# Side-chain choices in a minibinder against a histidine kinase

A phenylalanine projected from one of the target's helices, and both helices of a 63-residue minibinder closed around it. The target was a Methylobacterium histidine kinase, or possibly one domain of it. Every structure and outcome here was predicted by computer, and none was measured at the bench.

Target sequence: MIWAADQRGHIAYVCREWKEMTGQDTEQACGSGWLDMIHPEDRDFVAKAFMKALAKAASFTMTYRLRSRTSEYIWVRSSAIPSFSPDTSVFLGYLGSLSSGGEHQPTAADAQLDVFNPPEPSPGFEPLSPLDRVADHLMLAHSAAQAARDTVLMQMIEISLFQVGKLLSQQGHATHGGNVH

Starting binder: MSSVERVFEREKAAAPETLDEVGDLAERRLDAVESGEDDSPAAERRLHRSFALFLPLIEIYKR

Predicted structure:
């Protein structure tokens, strides 16, 4: 189960499994609505740990109790890594996962933060496919066009970003570089 | 309304399916790295690239 947060720490996306688990839809979870589903005893700890991670752009793993749609609290493990722009290493936000169950049961909310070193810009950061390279260049061009404030150019690049996203997703059913004939 | 604007609005209307597909790709890449199934440097680069693409697409859609 995945979620995404922007550079301000506001939830911007949750997968459909979030609604199945919590009864909360994407719009209700976005921003800080997800904090309402955390056990009251864990809420301040989790919020503070997340803000600490955000301030450092640190990767993290947290365990805490989440309210299910049946109003039972279940222990969950949430892990996240920060996301950075391809060439400028500008912090974009977090991509995370959430899971329940595991080999041992926690007795209290916990958090582990780790230093995250972004991948080196351009020359040391090799895409695995031509489409990954196109995506990188389009994201950089989008940022530049936004600074130039040209709406038509931005829309052309945004159309191209949607198309690259579709193509990468279709390619994801096969290995990059293709199979032997 | 320009032809670019018409194409953009059509793509934006279809964007929820695109976001789900790109999100699924990012999840598969994350799972591969976290499970140790494919934790090579190349797998980590694929994962980071998927993140870098996914967040801007979400932002464009929500606009």
């Amino acid at each position: 189960m995945i979620w995404a947060a922007d550079q301000r720490g506001h939830i911007a996306y949750v997968c459909r499994e979030w609604k199945e688990m919590t009864g909360q839809d994407t719009e209700q979870a976005c921003g800080s609505g997800w904090l309402d589903m955390i056990h009251p005893e864990d809420r301040d700890f989790v919020a503070k740990a997340f803000m600490k991670a955000l301030a450092k752009a640190a990767s993290f793993t947290m365990t805490y109790r989440l309210r299910s749609r049946t109003s039972e609290y279940i222990w969950v493990r949430s892990s996240a890594i920060p996301s950075f722009s391809p060439d400028t290493s500008v912090f974009l936000g977090y991509l995370g996962s959430l899971s329940s169950g595991g080999e041992h049961q926690p007795t209290a909310a916990d958090a582990q933060l780790d230093v995250f070193n972004p991948p080196e810009p351009s020359p040391g950061f090799e895409p695995l496919s031509p489409l990954d390279r196109v995506a990188d260049h389009l994201m950089l061009a989008h940022s530049a066009a936004q600074a130039a404030r040209d709406t038509v150019l931005m829309q052309m690049i945004e159309i191209s970003l949607f198309q690259v996203g579709k193509l990468l997703s279709q390619q994801g059913h096969a290995t990059h570089g293709g199979n032997v004939h | 309304m320009s032809s670019v604007e018409r194409v953009f609005e059509r793509e934006k209307a279809a964007a929820p399916e695109t976001l789900d597909e790109v999100g699924d790709l990012a999840e598969r890449r994350l799972d591969a790295v976290e499970s140790g199934e494919d934790d090579s440097p190349a797998a980590e680069r694929r994962l980071h690239r998927s993140f870098a693409l996914f967040l801007p697409l979400i932002e464009i859609y929500k606009r």

That phenylalanine was target F162, met by E11 and A15 from the binder's first helix and by L57 and I60 from its second. Each step mutated the binder, starting from the best design so far, and was judged against that design.

## Step 1: F8H and R63H

Together, F8H and R63H left the ranking about the same. Binder H8 still touched target Q155 and I159 and formed a hydrogen bond to E158, while H63 gave up the arginine's salt bridge to that same glutamate. The gain may have offset the loss. The starting design was kept.

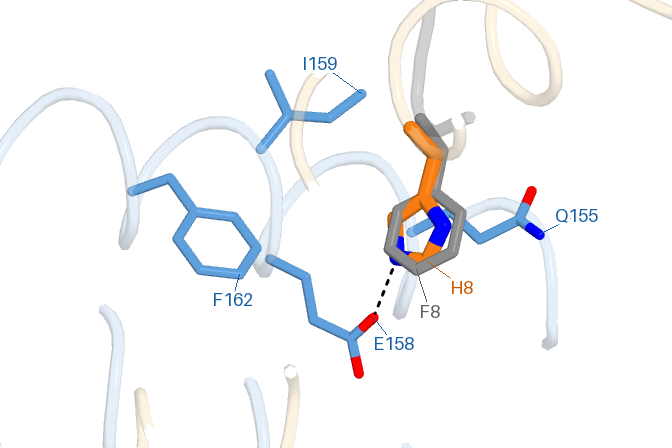
F8H beside target Q155, E158, I159 and F162, with the old side chain gray, the new one orange and target residues blue. These views use one predicted model apiece and draw its polar contacts as dashes; the description keeps to bonds found in a majority of the models.

## Step 2: A32T

A32T made no real difference to the score and was not kept. Neither alanine nor threonine at this first-helix position held a lasting contact with the target, and the shifts elsewhere apparently added up to little.

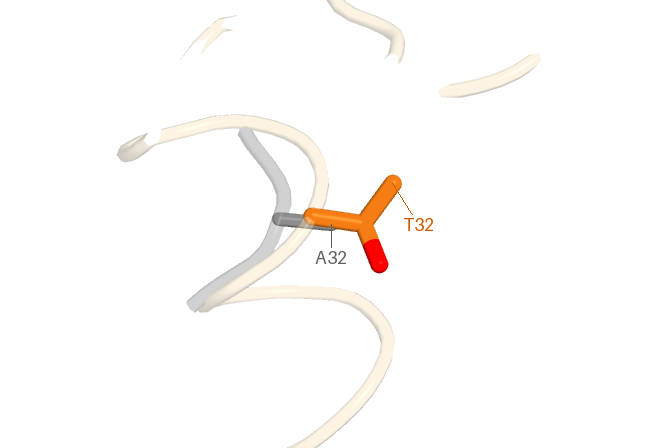
A32T, with no target residue near enough to draw.

## Step 3: R49Y and L55E

With R49Y and L55E, the design ranked lower. Binder R49 had formed a salt bridge with target D136, and L55 had rested on target strand residues L92 and G93. The variant could not be placed reliably. Removing a paired charge or adding one at a nonpolar contact could each have hurt.

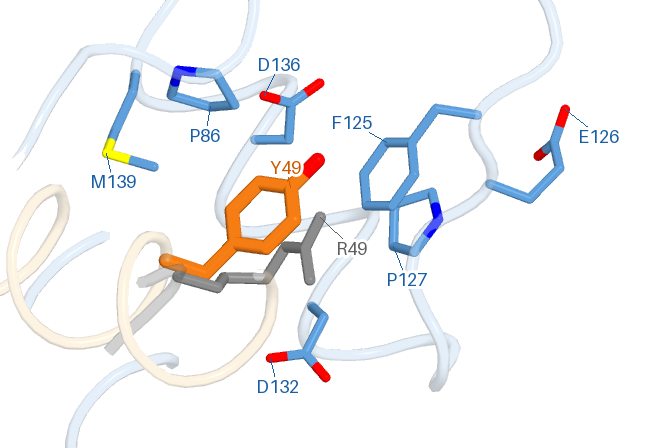
R49Y among target residues including P127, D132 and D136.

## Step 4: L25Y

L25Y weakened the modelled interaction. The binder's leucine had lain against target L168, and with tyrosine the binding position became uncertain. Perhaps the larger ring did not fit there.

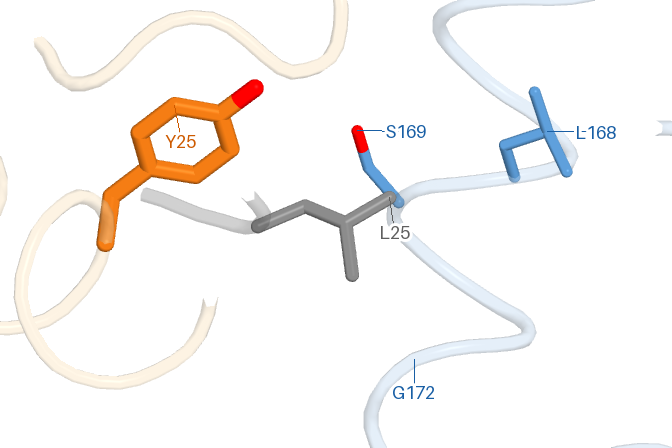
L25Y laid onto the earlier pose, near target L168, S169 and G172.

## Step 5: T18L and F51I

The pair T18L and F51I ranked far higher. Binder T18 had touched only target K166, whereas leucine also reached F162 and G165, plausibly covering more nonpolar surface. On the target's strands, binder I51 kept the contacts with I81 and L95 and added S83. Binder F8 now met target F162 too, although binder E21 lost a backbone hydrogen bond to target S169. Neither mutation was tried alone, so the credit could not be divided. Both were carried forward.

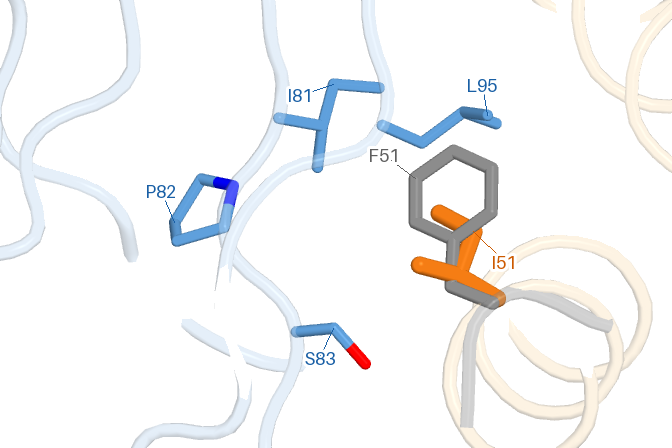
F51I beside target I81, P82, S83 and L95.

## Step 6: V22Q and L53F

V22Q with L53F was far inferior by the score, and gave no dependable complex. Binder V22 had sat against target G165, while L53 had only grazed target M139, L161 and their neighbours. Glycine lets helices approach closely, so a longer, polar glutamine may have fitted poorly, though the phenylalanine's bulk could also have been responsible.

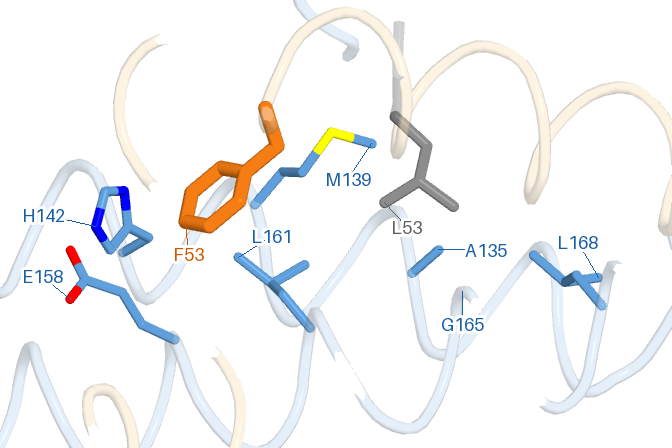
L53F laid onto the earlier pose, among target residues including M139, L161 and G165.

## Step 7: F8V

The modelled interaction became much weaker with F8V. The binder's ring had spanned target Q155, E158, I159 and F162, but valine reached only Q155 and I159, apparently too short to cover this helix face. Binder A15 also left target F162, and binder R29 lost its salt bridge to target D132.

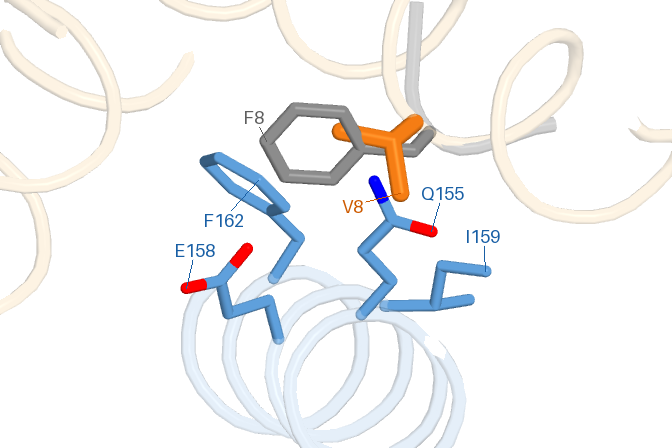
F8V facing target Q155, E158, I159 and F162.

## Step 8: E21Y and L30Y

E21Y and L30Y sent the design far down the ranking. Binder E21 had merely brushed target S169, and L30 had been just as loosely associated with target I81 and S97. Those faint contacts did not explain the drop, and the variant had no trustworthy placement to inspect.

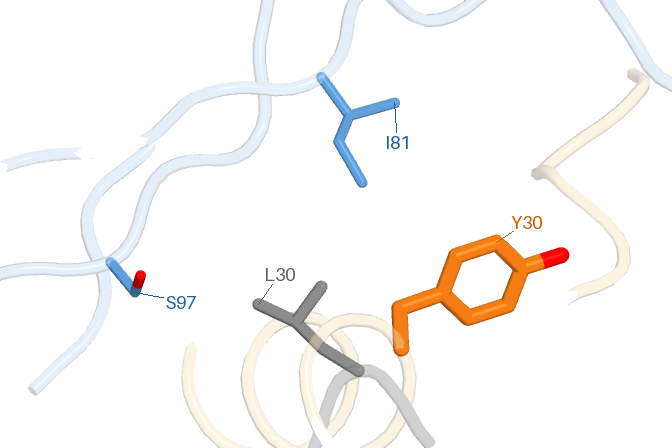
L30Y laid onto the earlier pose, near target I81 and S97.

## Step 9: R45Y

R45Y strengthened the modelled interaction. The binder's arginine had skimmed a proline-rich target loop, whereas tyrosine settled against its P119, E120, P121, F125 and L128. Aromatic rings often stack well on prolines, which may have helped here. Y45 joined L18 and I51 in the best design so far.

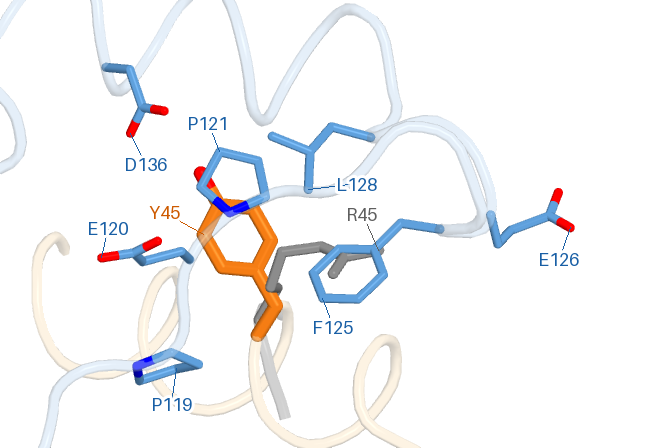
R45Y with target residues including P119, P121, F125 and L128.

## Step 10: I58Q

I58Q ranked far lower. Binder I58 had leaned on target A12 and Y13. Glutamine still touched Y13 and made a hydrogen bond to the backbone of A12, but that bond seemingly could not replace the isoleucine's nonpolar contact. Binder Y45 and H48 also lost some contact with the target's loop.

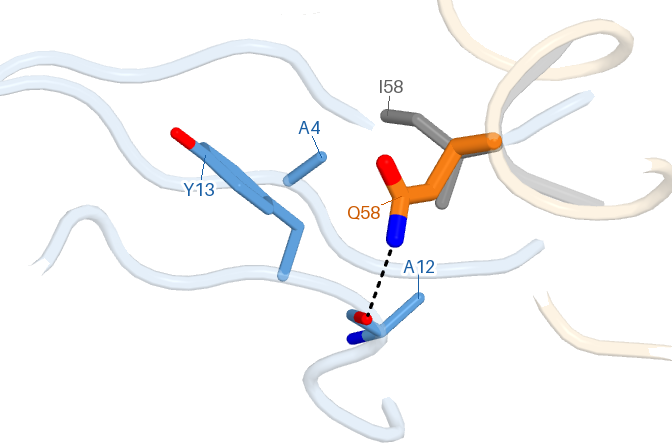
I58Q beside target A4, A12 and Y13.

## Step 11: I60N

After I60N, the predicted interaction was far weaker. Binder I60 had pressed against target E158 and F162, and the variant could not be positioned with confidence. A small polar amide was probably a poor partner for the target's ring.

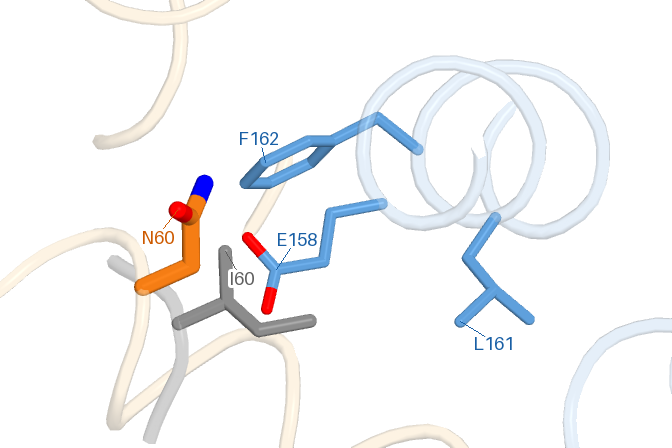
I60N near target E158, L161 and F162.

## Step 12: R63H

On its own, R63H was inferior by the score. The binder's terminal arginine had formed a salt bridge with target E158, and histidine, shorter and mostly uncharged, held no stable contact. This fitted the idea that H8 had compensated in step 1, although the surrounding design had also changed since then.

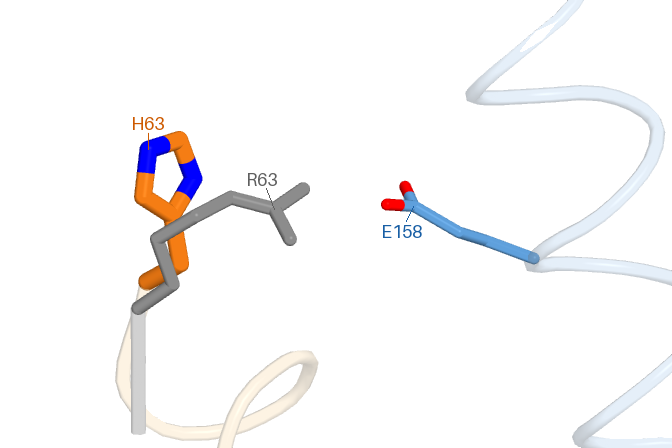
R63H with target E158.

## Step 13: R63V

R63V ranked far below the best design so far. Valine likewise lost the salt bridge to target E158. In addition, binder H48 moved from target I81 and F116 to S83 and F84, and binder P56 left target L92. The local contacts did not explain why valine fared worse than histidine.

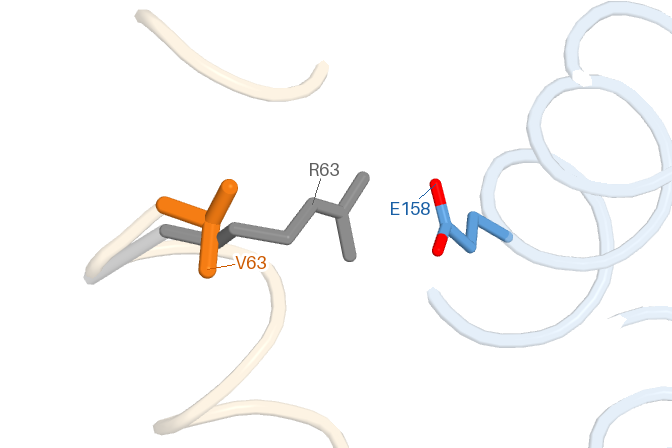
R63V with target E158.

## Step 14: I60K

I60K greatly weakened the modelled interaction. The binder's lysine gained a salt bridge to target E158 but gave up the isoleucine's contact with F162, while binder V4 and F8 lost part of their hold on the same target helix. Taken with I60N, this suggested that nonpolar cover for F162 mattered more here than a charge pair.

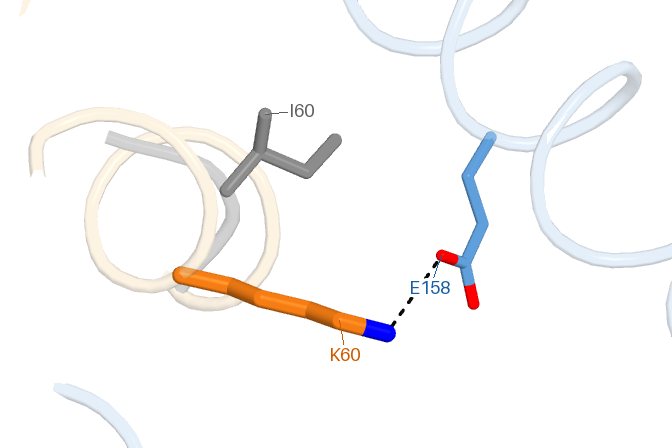
I60K near target E158, with the old binder laid onto the new pose.

## Step 15: L19F and R63H

Combining L19F and R63H gave a far inferior score. Binder F19 rested on target Y13, which leucine had hardly reached, but the salt bridge to target E158 vanished again, along with contacts to target V152, Y94 and L92. Since R63H alone had cost less in the same design, the phenylalanine probably added to the harm.

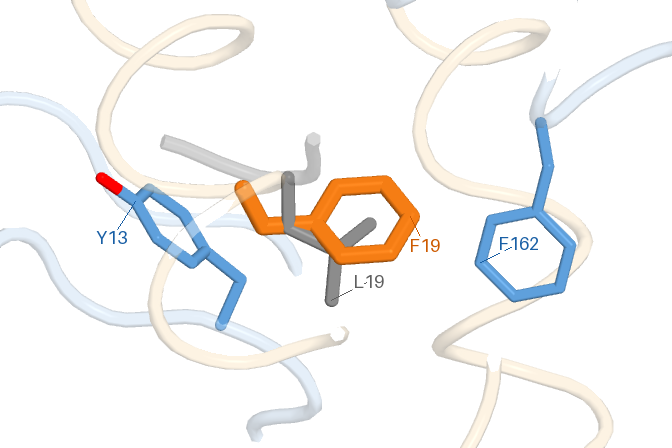
L19F beside target Y13 and F162.

## Step 16: Y45T and R49V

The variant carrying Y45T and R49V ranked much lower, and its placement was unresolved. Binder Y45 had covered the target's proline-rich loop, while R49 had touched target L128 and paired with D136. Two short side chains were unlikely to do that work, though their effects could not be separated.

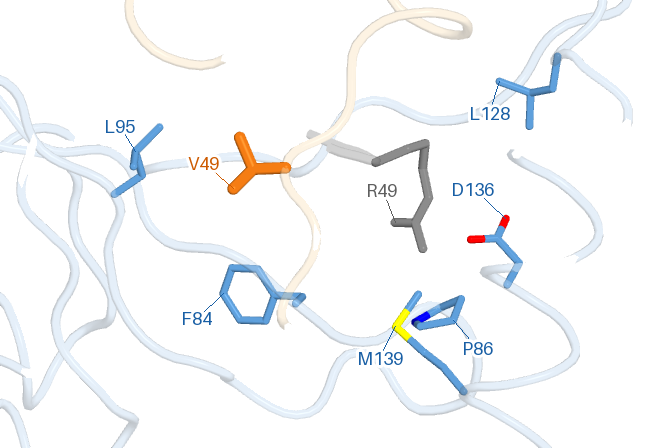
R49V laid onto the earlier pose, among target residues including P86, L128 and D136.

## Step 17: P56I

P56I was superior by the score and was carried forward. Binder P56 had touched target L92, and isoleucine bridged from L92 to M139. Replacing a proline may also have steadied the binder's second helix. Elsewhere, binder L19 met target Y13, binder R46 met target L128, and binder Y45 traded its contact with target P119 for a hydrogen bond to D136.

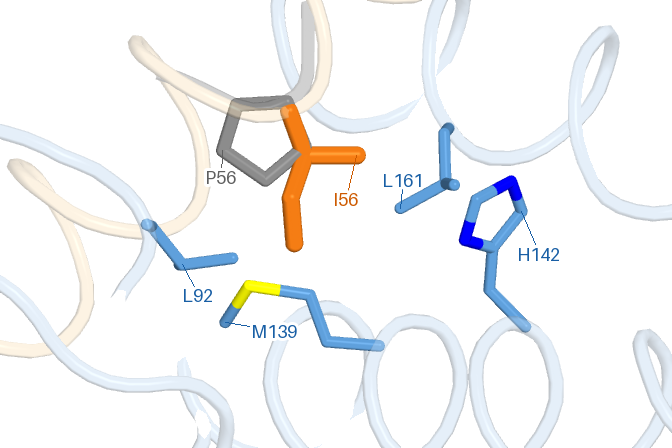
P56I among target L92, M139, H142 and L161.

## Step 18: Y45L

Y45L ranked about level, so tyrosine stayed. The binder's leucine kept the contact with target L128 but lost E120, P121 and the hydrogen bond to D136. Nonpolar contact with L128 may therefore have mattered more than the ring or its hydroxyl.

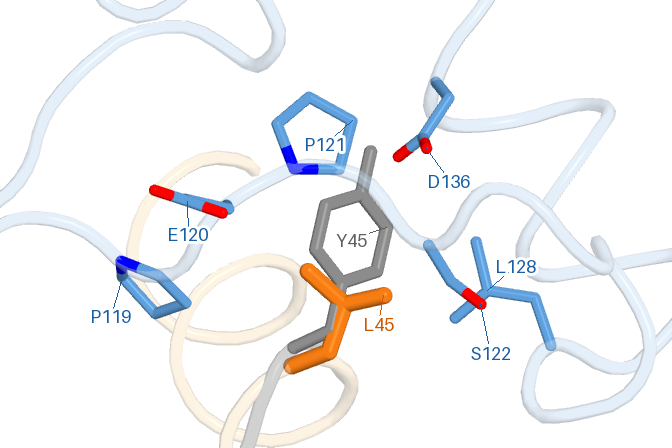
Y45L with target residues including E120, P121, L128 and D136.

## T18L, R45Y, F51I and P56I together

The best design overall carried these four mutations. It ranked far above the start, and its interface was predicted with confidence.

Final binder: MSSVERVFEREKAAAPELLDEVGDLAERRLDAVESGEDDSPAAEYRLHRSIALFLILIEIYKR

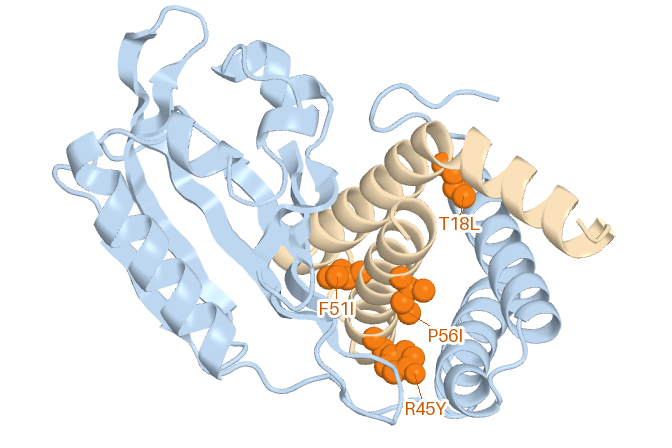
The final complex, with the target pale blue, the binder pale orange and side chains that differ from the start as orange spheres.

So what did this target want from a binder? The predictions favored nonpolar cover around target F162, with a ring at binder position 8 and isoleucine at 60. They also favored leucine at 18 together with isoleucine at 51. Toward the target's strands, they preferred isoleucine at 58 against A12 and Y13, and at 56 between L92 and helical M139. Binder position 45 was served by either tyrosine or leucine against target L128. Arginine suited position 63 opposite target E158, and probably position 49 opposite D136, although 49 was never changed alone.

The predictions disfavored polar replacements at binder positions 58 and 60, even ones that made a new hydrogen bond or salt bridge. They also argued against a small side chain at 8, tyrosine at 25 and, less certainly, phenylalanine at 19.